Client: How does a nanobody grip a site that combines exposed strand backbone, a greasy helix face and scattered acidic side chains? The target is a HicB-like antitoxin domain-containing protein from Chloroflexota.

Target sequence: MDFAKILQSKLEADGSMRHILLYTDEDGAWCASVPSLPGCHSQGATREETLVNIKEAIALYVEALKEDGVPVPDEPEIMVLEQV

Starting nanobody: QVQLQESGGGTVQPGGSLKLSCSAAPEITFSKLSMGWFRQAPGQEREFVAGIGWNGTIKYYADSVKGRFTISRDNAMNAVYLQMNSVKAEDTAVYYCAASKRSFIVIFEKFYDYWGQGTQVTVSS

The predicted pose of the binder on its target:
């Protein structure tokens, strides 16, 4: 994975800030993942569309956890992307 | 109605391999759908196995299958696959293909709009 093409950002969703990873694939499509929410991902044709999609995914993910009575994972205050 | 059909299930020895396929009627355009595989063992809740984004770039796996299973898609053939390698007894289950109209992958079955009827995989000596 080429970390030079991965952007780390913070985004308000579910009433709190969440760290997200933004990146593009070989065809230029945008992808996002939420490290604190395993299995929460989105795609879009543009960066902006992908951000809209990941905000929706986060909201639905958190709603599902609450409906099941499962604690919502805390968001770490600091998250650092490191190449090793 | 969207109709998904799984195939490729059967009996396989521990440590062996099996490839599952999921297809839909030609009027269904898989390239606009996020896809997932779920499984249900007897007496258990249905659980997420793997998911794949509409163009195949994003793939996500449950911890229990990571490194052993590979999800893939062929949008020209309107198909999604699950390659199962190094299978274990605990992989015995009915495997379901599922599709979501949303532009994201999440591990919760409630967000998948279309489901297949399932295909049995049995891991036995």
């Amino acid at each position: 994975m080429d970390f030079a093409k991965i952007l780390q950002s913070k985004l308000e969703a579910d009433g709190s800030m969440r760290h997200i990873l933004l990146y593009t694939d070989e065809d230029g499509a945008w992808c996002a993942s939420v490290p604190s929410l395993p299995g929460c991902h989105s795609q879009g044709a543009t960066r902006e569309e992908t951000l809209v999609n990941i905000k929706e995914a986060i909201a639905l993910y958190v709603e599902a956890l609450k409906e099941d009575g499962v604690p919502v994972p805390d968001e770490p205050e600091i998250m650092v992307l490191e190449q090793v | 109605q969207v109709q998904l059909q799984e195939s490729g299930g059967g009996t396989v020895q521990p440590g062996g391999s099996l490839k599952l396929s999921c297809s839909a009627a030609p009027e269904i355009t898989f390239s606009k759908l996020s896809m997932g595989w779920f499984r249900q063992a007897p007496g258990q809740e249905r659980e997420f196995v793997a998911g794949i984004g509409w163009n195949g770039t994003i793939k996500y796996y449950a911890d229990s299958v990571k490194g052993r299973f590979t999800i893939s898609r062929d949008n020209a053939m309107n198909a999604v696959y699950l390659q199962m390698n190094s299978v274990k007894a605990e992989d015995t289950a009915v495997y379901y293909c599922a599709a979501s109209k949303r532009s994201f992958i999440v591990i919760f079955e409630k967000f998948y709009d279309y489901w297949g009827q399932g295909t049995q995989v049995t891991v036995s000596s």

Consultant: It has to bury nonpolar surface while finding partners for polar groups that lose their water. Every structure here, and every gain, loss or neutral effect, is a computational estimate, not a measurement.

Client: Step 1 is I105L in the binder's CDR3. I105 makes a backbone-to-backbone hydrogen bond with target H41. What happens?

Consultant: The substitution is predicted to strengthen binding and enters the working design. L105 keeps the bond and also rests against target H41. Moving the branch one carbon outward probably helps the side chain reach the ring.

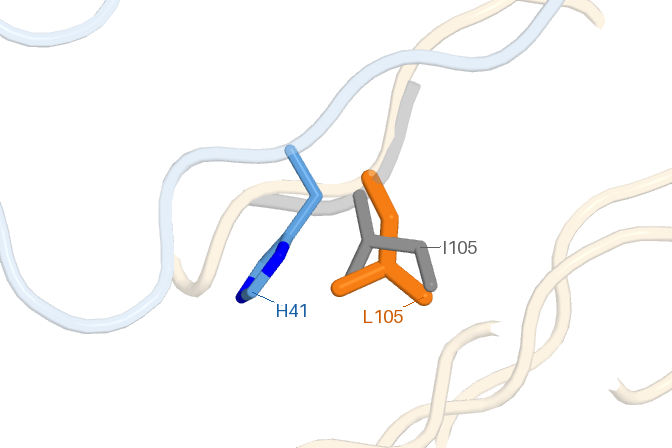
I105L beside target H41, with the old side chain gray, the new one orange and target residues blue. These views use one predicted model apiece and draw its polar contacts as dashes; some don't hold up in repeat predictions, and the text doesn't count them.

Client: Step 2 is V106L+K110R. V106 lies against target C40 and Y61, and K110 forms a salt bridge with target E67.

Consultant: Predicted affinity is higher, so both carry forward. L106 keeps the same partners, while R110 pairs with target E67 and D68 and touches A64. Arginine's broad charged group may suit the adjacent acids, though neither substitution is tested alone.

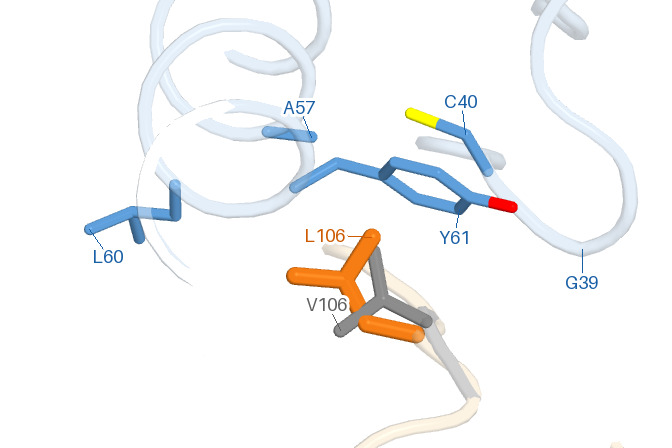
V106L among target C40, A57, L60 and Y61.

Client: Step 3 is G53R+F104W. G53 in CDR2 only grazes target Q43, while F104 sits against target S42, E56, A57 and L60.

Consultant: The modelled interaction gets much weaker, and the pair is dropped. R53 gains a salt bridge to target D25 and contacts with C31 and Q43, but W104 loses target E56. Binder W54, T57 and L106 also lose contacts, suggesting that bulk at one or both positions displaces neighbours.

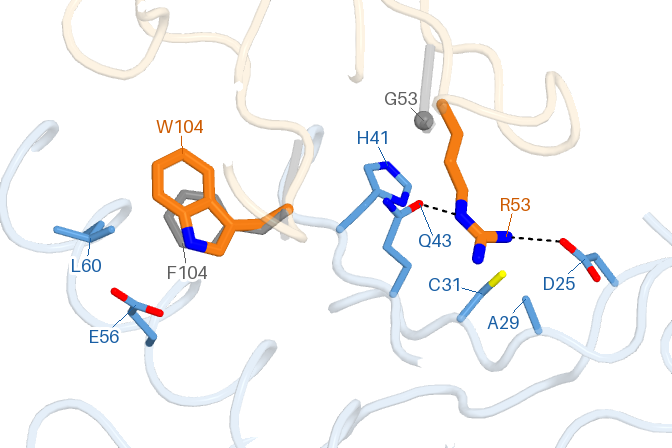
G53R+F104W with target D25, C31, Q43, E56 and L60.

Client: What about step 4, T57L+R110K? T57 hydrogen-bonds to target D25 and touches C31; R110 engages target A64, E67 and D68.

Consultant: Together they are predicted to be neutral, and the working design stands. L57 trades the hydrogen bond for added contact with target M1, F3 and Y23, while K110 retains only target E67. A gain and a loss may cancel.

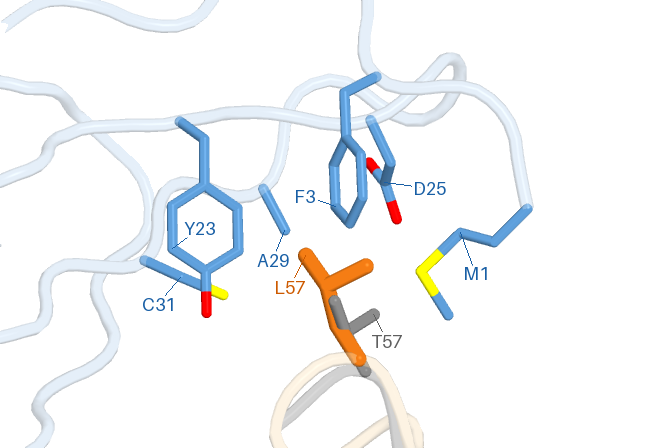
T57L near target M1, F3, Y23, D25 and C31.

Client: Step 5 is S103D. S103 pairs its backbone with that of target Q43 and touches N53.

Consultant: Predicted affinity is about the same, so serine stays. D103 preserves both contacts, which may be why its closeness to the like charge of target E49 is tolerated.

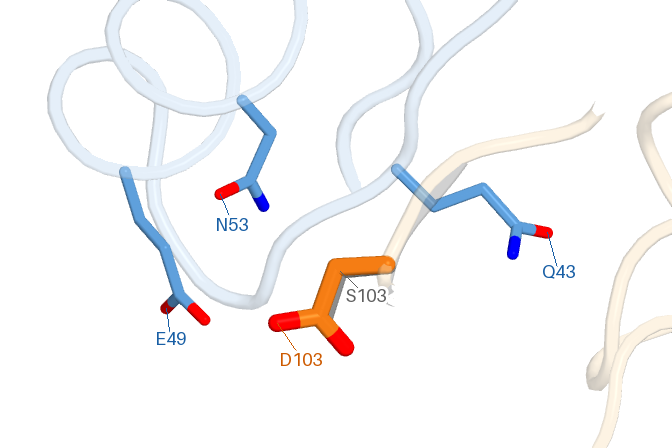
S103D with target Q43, E49 and N53.

Client: Step 6 is L105N+F108N. L105 holds target H41, and F108 covers target Y61, A64 and L65.

Consultant: This variant is far inferior by the score and is discarded. It has no reliable bound arrangement, so its contacts cannot be described. Polar amides plausibly make poor replacements for two hydrophobic side chains.

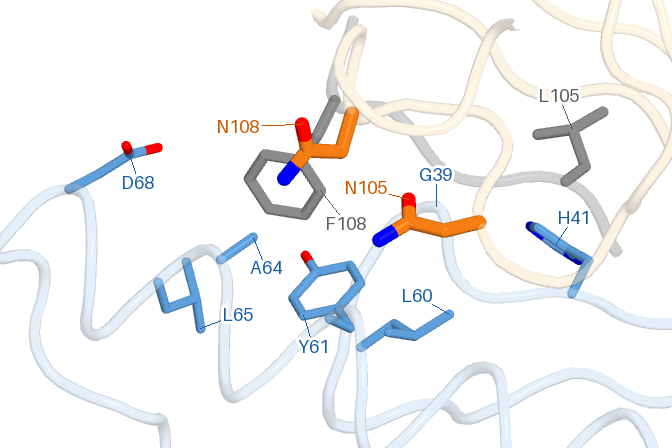
L105N+F108N laid onto the earlier design's pose, near target H41, Y61, A64 and L65.

Client: Step 7, S103Y+F108M, changes the serine beside target Q43 and N53 and the ring on target Y61, A64 and L65.

Consultant: It is predicted to weaken binding and is not kept. Y103 retains the backbone bond but loses target N53. M108 keeps its partners, though binder I107 loses target Y61. Either tyrosine's bulk or the missing ring at 108 could be responsible.

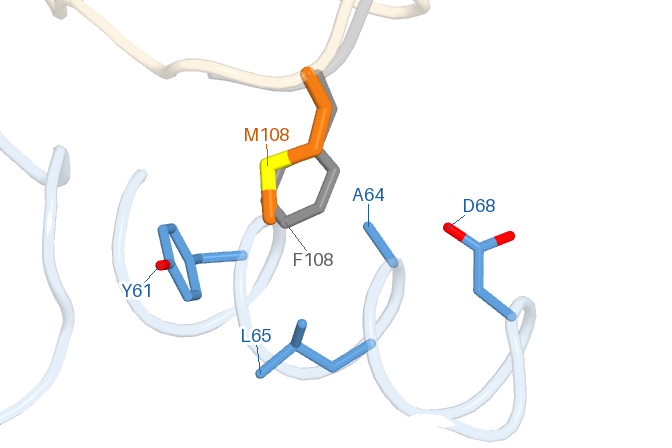
F108M against target Y61, A64, L65 and D68.

Client: Step 8 is L105S, replacing the leucine that bonds to and leans on target H41.

Consultant: Predicted affinity is much lower, so leucine remains. S105 only brushes target G39, C40, H41 and Y61, and the backbone bond is gone. The larger side chain probably helps hold the backbone in position.

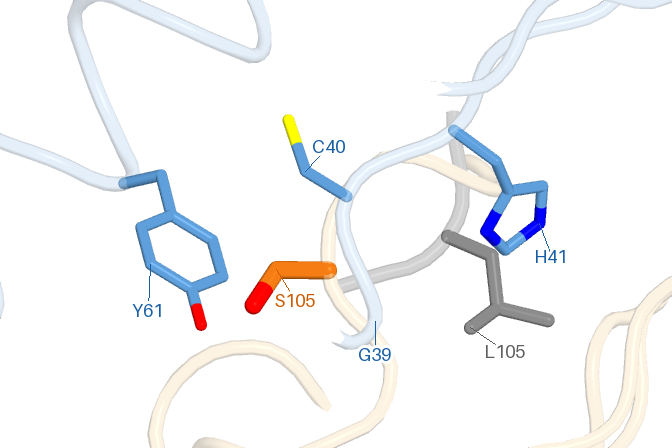
L105S near target G39, C40, H41 and Y61.

Client: And step 9, R110H? The arginine touches target A64 and pairs with E67 and D68.

Consultant: That is predicted to be deleterious, and arginine stays. H110 scarcely reaches target A64 and E67, and both salt bridges disappear. Histidine is shorter and mostly uncharged at neutral pH, which likely suits these acids poorly.

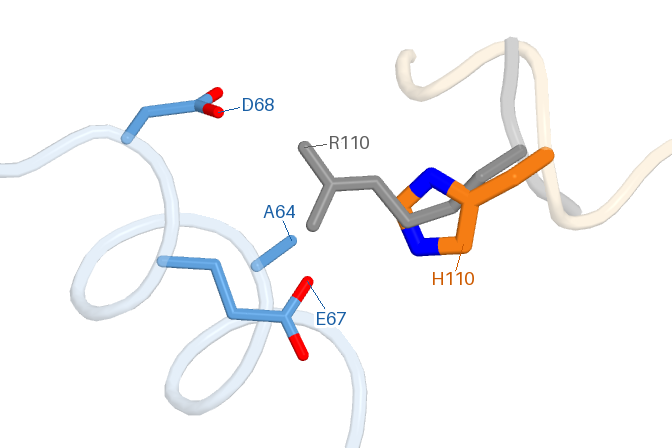
R110H facing target A64, E67 and D68.

Client: Step 10 is I58G+I107P. Binder I58 lies across target C31, H41 and Q43, and I107 meets target G39 and Y61.

Consultant: The modelled interaction gets weaker, so neither is adopted. G58 makes only glancing contact and binder T57 loses target C31, whereas P107 keeps its partners. Lost packing at 58 is a plausible cause, but this pair cannot establish that.

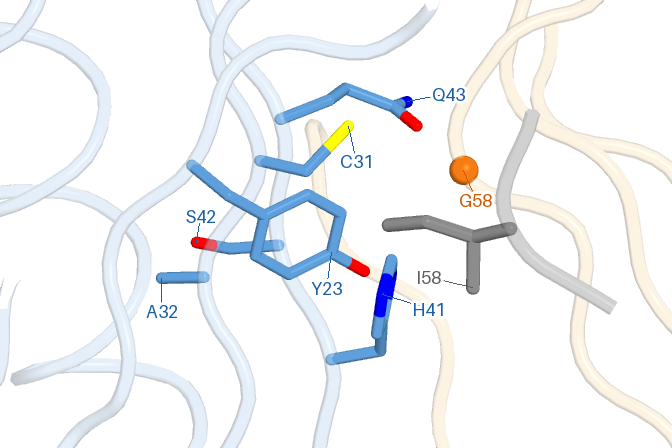
I58G over target C31, H41 and Q43.

Client: Step 11 is L105T, again at the leucine whose backbone and side chain both meet target H41.

Consultant: Threonine is inferior by the score and is set aside. It keeps the backbone bond without the packing, as isoleucine does. Both branch close to the backbone, so leucine's shape seems to matter along with its hydrophobicity.

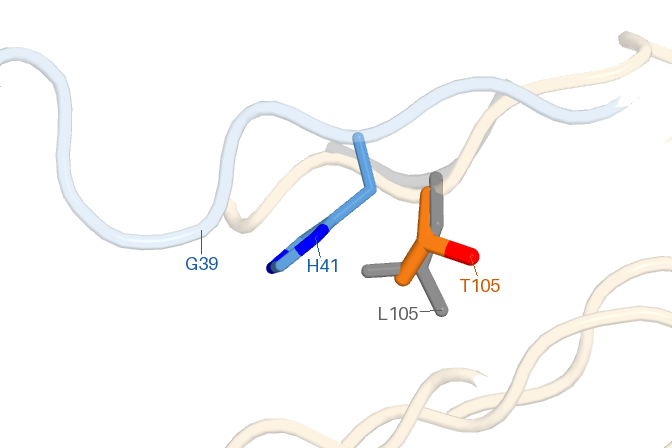
L105T beside target G39 and H41.

Client: Step 12 is I58G alone, removing the side chain on target C31, H41 and Q43.

Consultant: It is predicted to weaken binding greatly, so isoleucine remains. The G58 backbone bonds to target D25, but binder N55 and T57 lose their bonds to that acid, and W54 loses its bond to target Q43. Isoleucine apparently keeps CDR2 seated. Why the loss is milder alongside I107P is unclear.

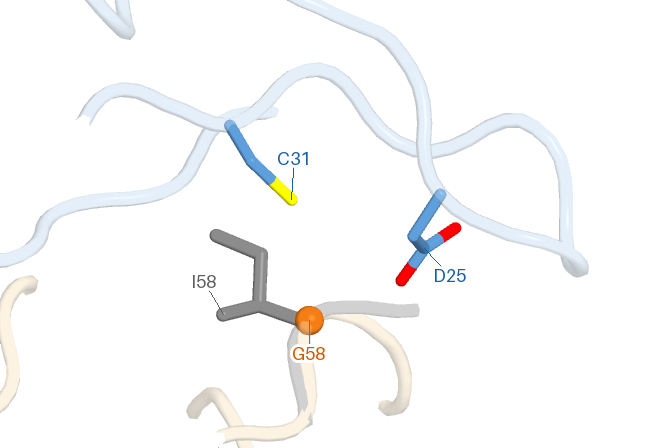
I58G near target D25 and C31, with the old binder laid onto the new pose.

Client: Step 13 is L106Y+F108I. L106 contacts target C40 and Y61; F108 contacts target Y61, A64 and L65.

Consultant: Predicted affinity is lower, and the working design is unchanged. Y106 merely skims target G39, I108 loses target L65, and contacts shift in both loops. Tyrosine may be too large for its space, or isoleucine too short.

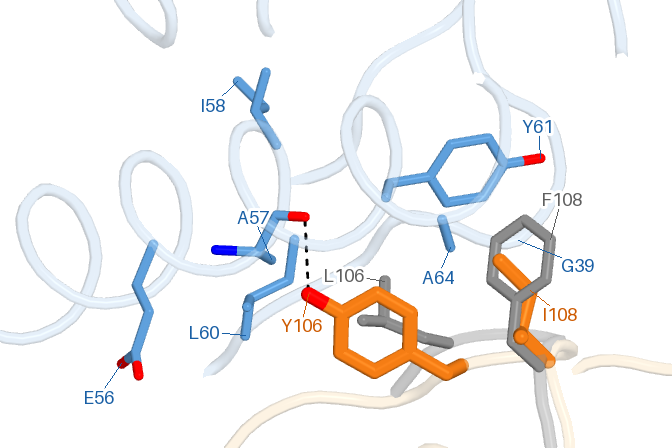
L106Y+F108I among target G39, L60, Y61 and A64.

Client: Step 14 is L106T, at that same leucine on target C40 and Y61.

Consultant: The modelled interaction gets stronger, and T106 joins the working design. It only lightly touches target G39 and Y61. Binder W54 gains target S42, but W54 and S103 lose their backbone bonds to target Q43, and T57 loses target C31. These contacts do not explain the gain.

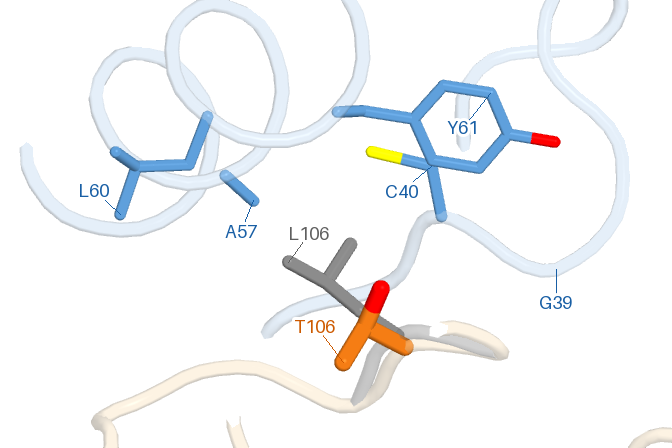
L106T among target G39, C40, L60 and Y61.

Client: Step 15 is W54L+T57G. W54 now rests on target S42 and Q43, and T57 hydrogen-bonds to target D25.

Consultant: The pair is predicted to be deleterious and is left out. L54 touches target Q43 and bonds to it through the backbone but misses S42, while G57 gives up the bond to target D25. Either loss could contribute.

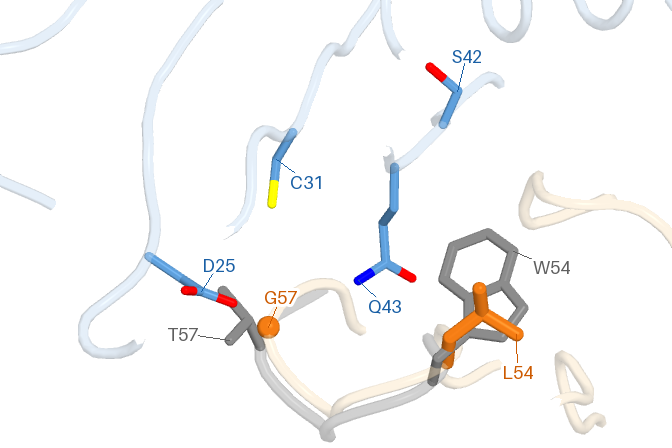
W54L+T57G with target D25, C31, S42 and Q43.

Client: Step 16 is W54L by itself, replacing the ring on target S42 and Q43.

Consultant: Binding is predicted to weaken, so tryptophan stays. L54 again gains the bond to target Q43 and loses S42. Although binder T57 and F104 pick up contacts, the broad indole surface appears to be worth more.

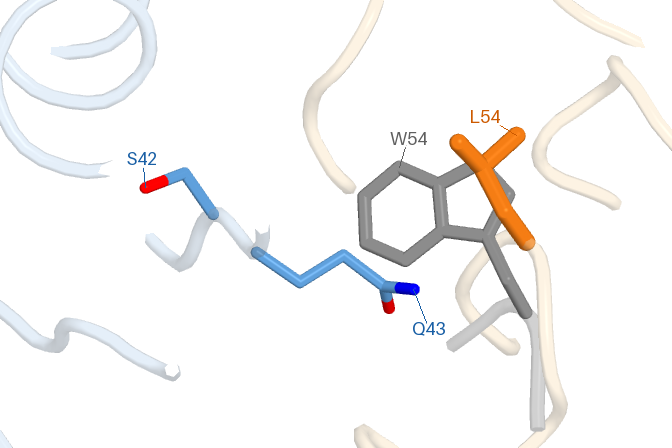
W54L beside target S42 and Q43.

Client: Step 17 is W54L+S103D. W54 covers target S42 and Q43, and S103 now hydrogen-bonds to target N53 and E56.

Consultant: By the score this is inferior, and it is dropped. L54 behaves as before, while D103 loses both hydrogen bonds and sits near target E49. Since W54L is unfavourable alone, aspartate's share is uncertain.

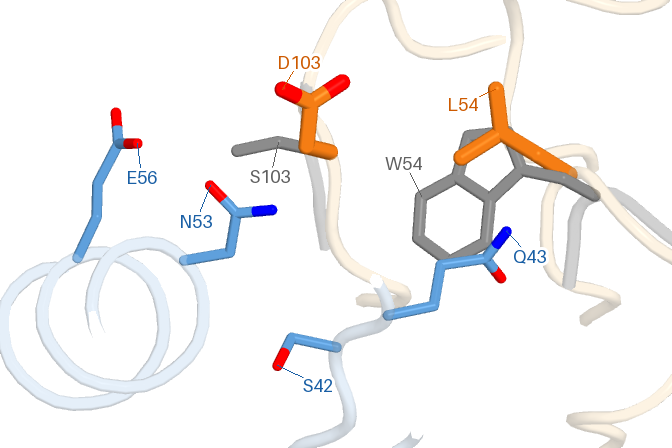
W54L+S103D with target S42, Q43, N53 and E56.

Client: Step 18 is K101R+I107P. K101 has no lasting contact with the target; I107 touches target G39 and Y61.

Consultant: The modelled interaction gets weaker, and neither carries forward. R101 likewise finds no stable partner, and P107 keeps both neighbours. Contact with target S42 passes from binder W54 to F104, but the cause of the loss is not evident.

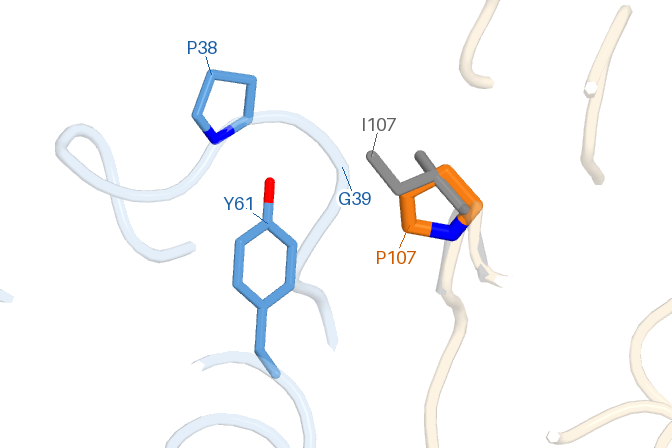
I107P near target P38, G39 and Y61.

Client: Step 19 is I107P alone, at the isoleucine against target G39 and Y61.

Consultant: Predicted affinity is lower, so isoleucine is retained. P107 has the same partners, while binder W54 loses target S42 and gains a backbone bond to Q43. Proline's constrained backbone may alter how the loop sits, a cost the contacts alone do not reveal.

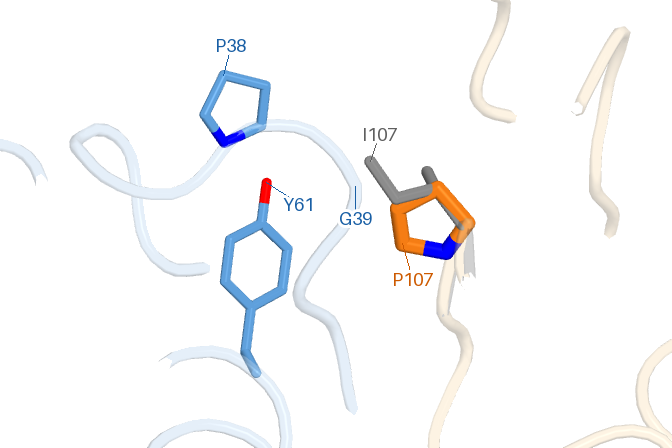
I107P as a single substitution beside target P38, G39 and Y61.

Client: Which design is best overall?

Consultant: The working design from step 14, which carries I105L+V106T+K110R relative to the start. It is far superior to the start by the score, and its interface is predicted with moderate confidence.

Final nanobody: QVQLQESGGGTVQPGGSLKLSCSAAPEITFSKLSMGWFRQAPGQEREFVAGIGWNGTIKYYADSVKGRFTISRDNAMNAVYLQMNSVKAEDTAVYYCAASKRSFLTIFERFYDYWGQGTQVTVSS

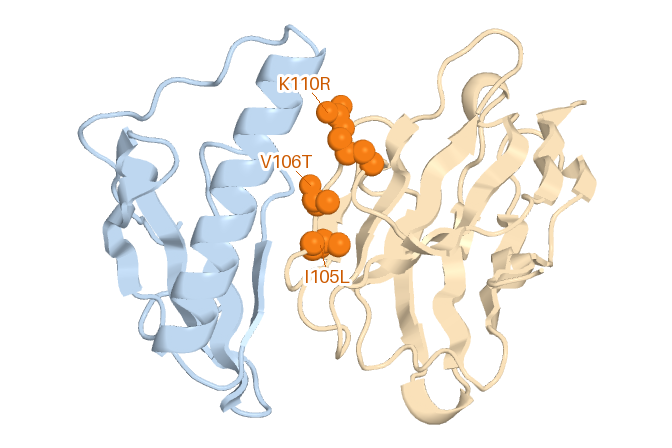
The whole final complex, with the target pale blue, the binder pale orange and side chains that differ from the start as orange spheres.

Client: So what does this target want from a binder?

Consultant: The predictions favor a largely hydrophobic CDR3 flanked by positive charge. Leucine at 105 gives both backbone pairing and packing with target H41. Binder F104, I107, F108 and F111 cover the helix face around target A57, L60, Y61, A64 and L65. Arginine at 110 reaches target E67 and D68, while binder R102, never varied, pairs with target E56. Threonine does best of the residues tried at 106, for unclear reasons.

In CDR2, they favor a broad aromatic at 54 over target S42 and Q43, and isoleucine at 58 on target C31 and H41, with binder N55 and T57 supplying hydrogen bonds to target D25. They disfavor small polar residues at 105, glycine at 58, leucine at 54, proline at 107 and histidine at 110. Extra bulk at 53, 103, 104 or 106 and replacements for F108 also look risky, although that evidence comes only from paired substitutions.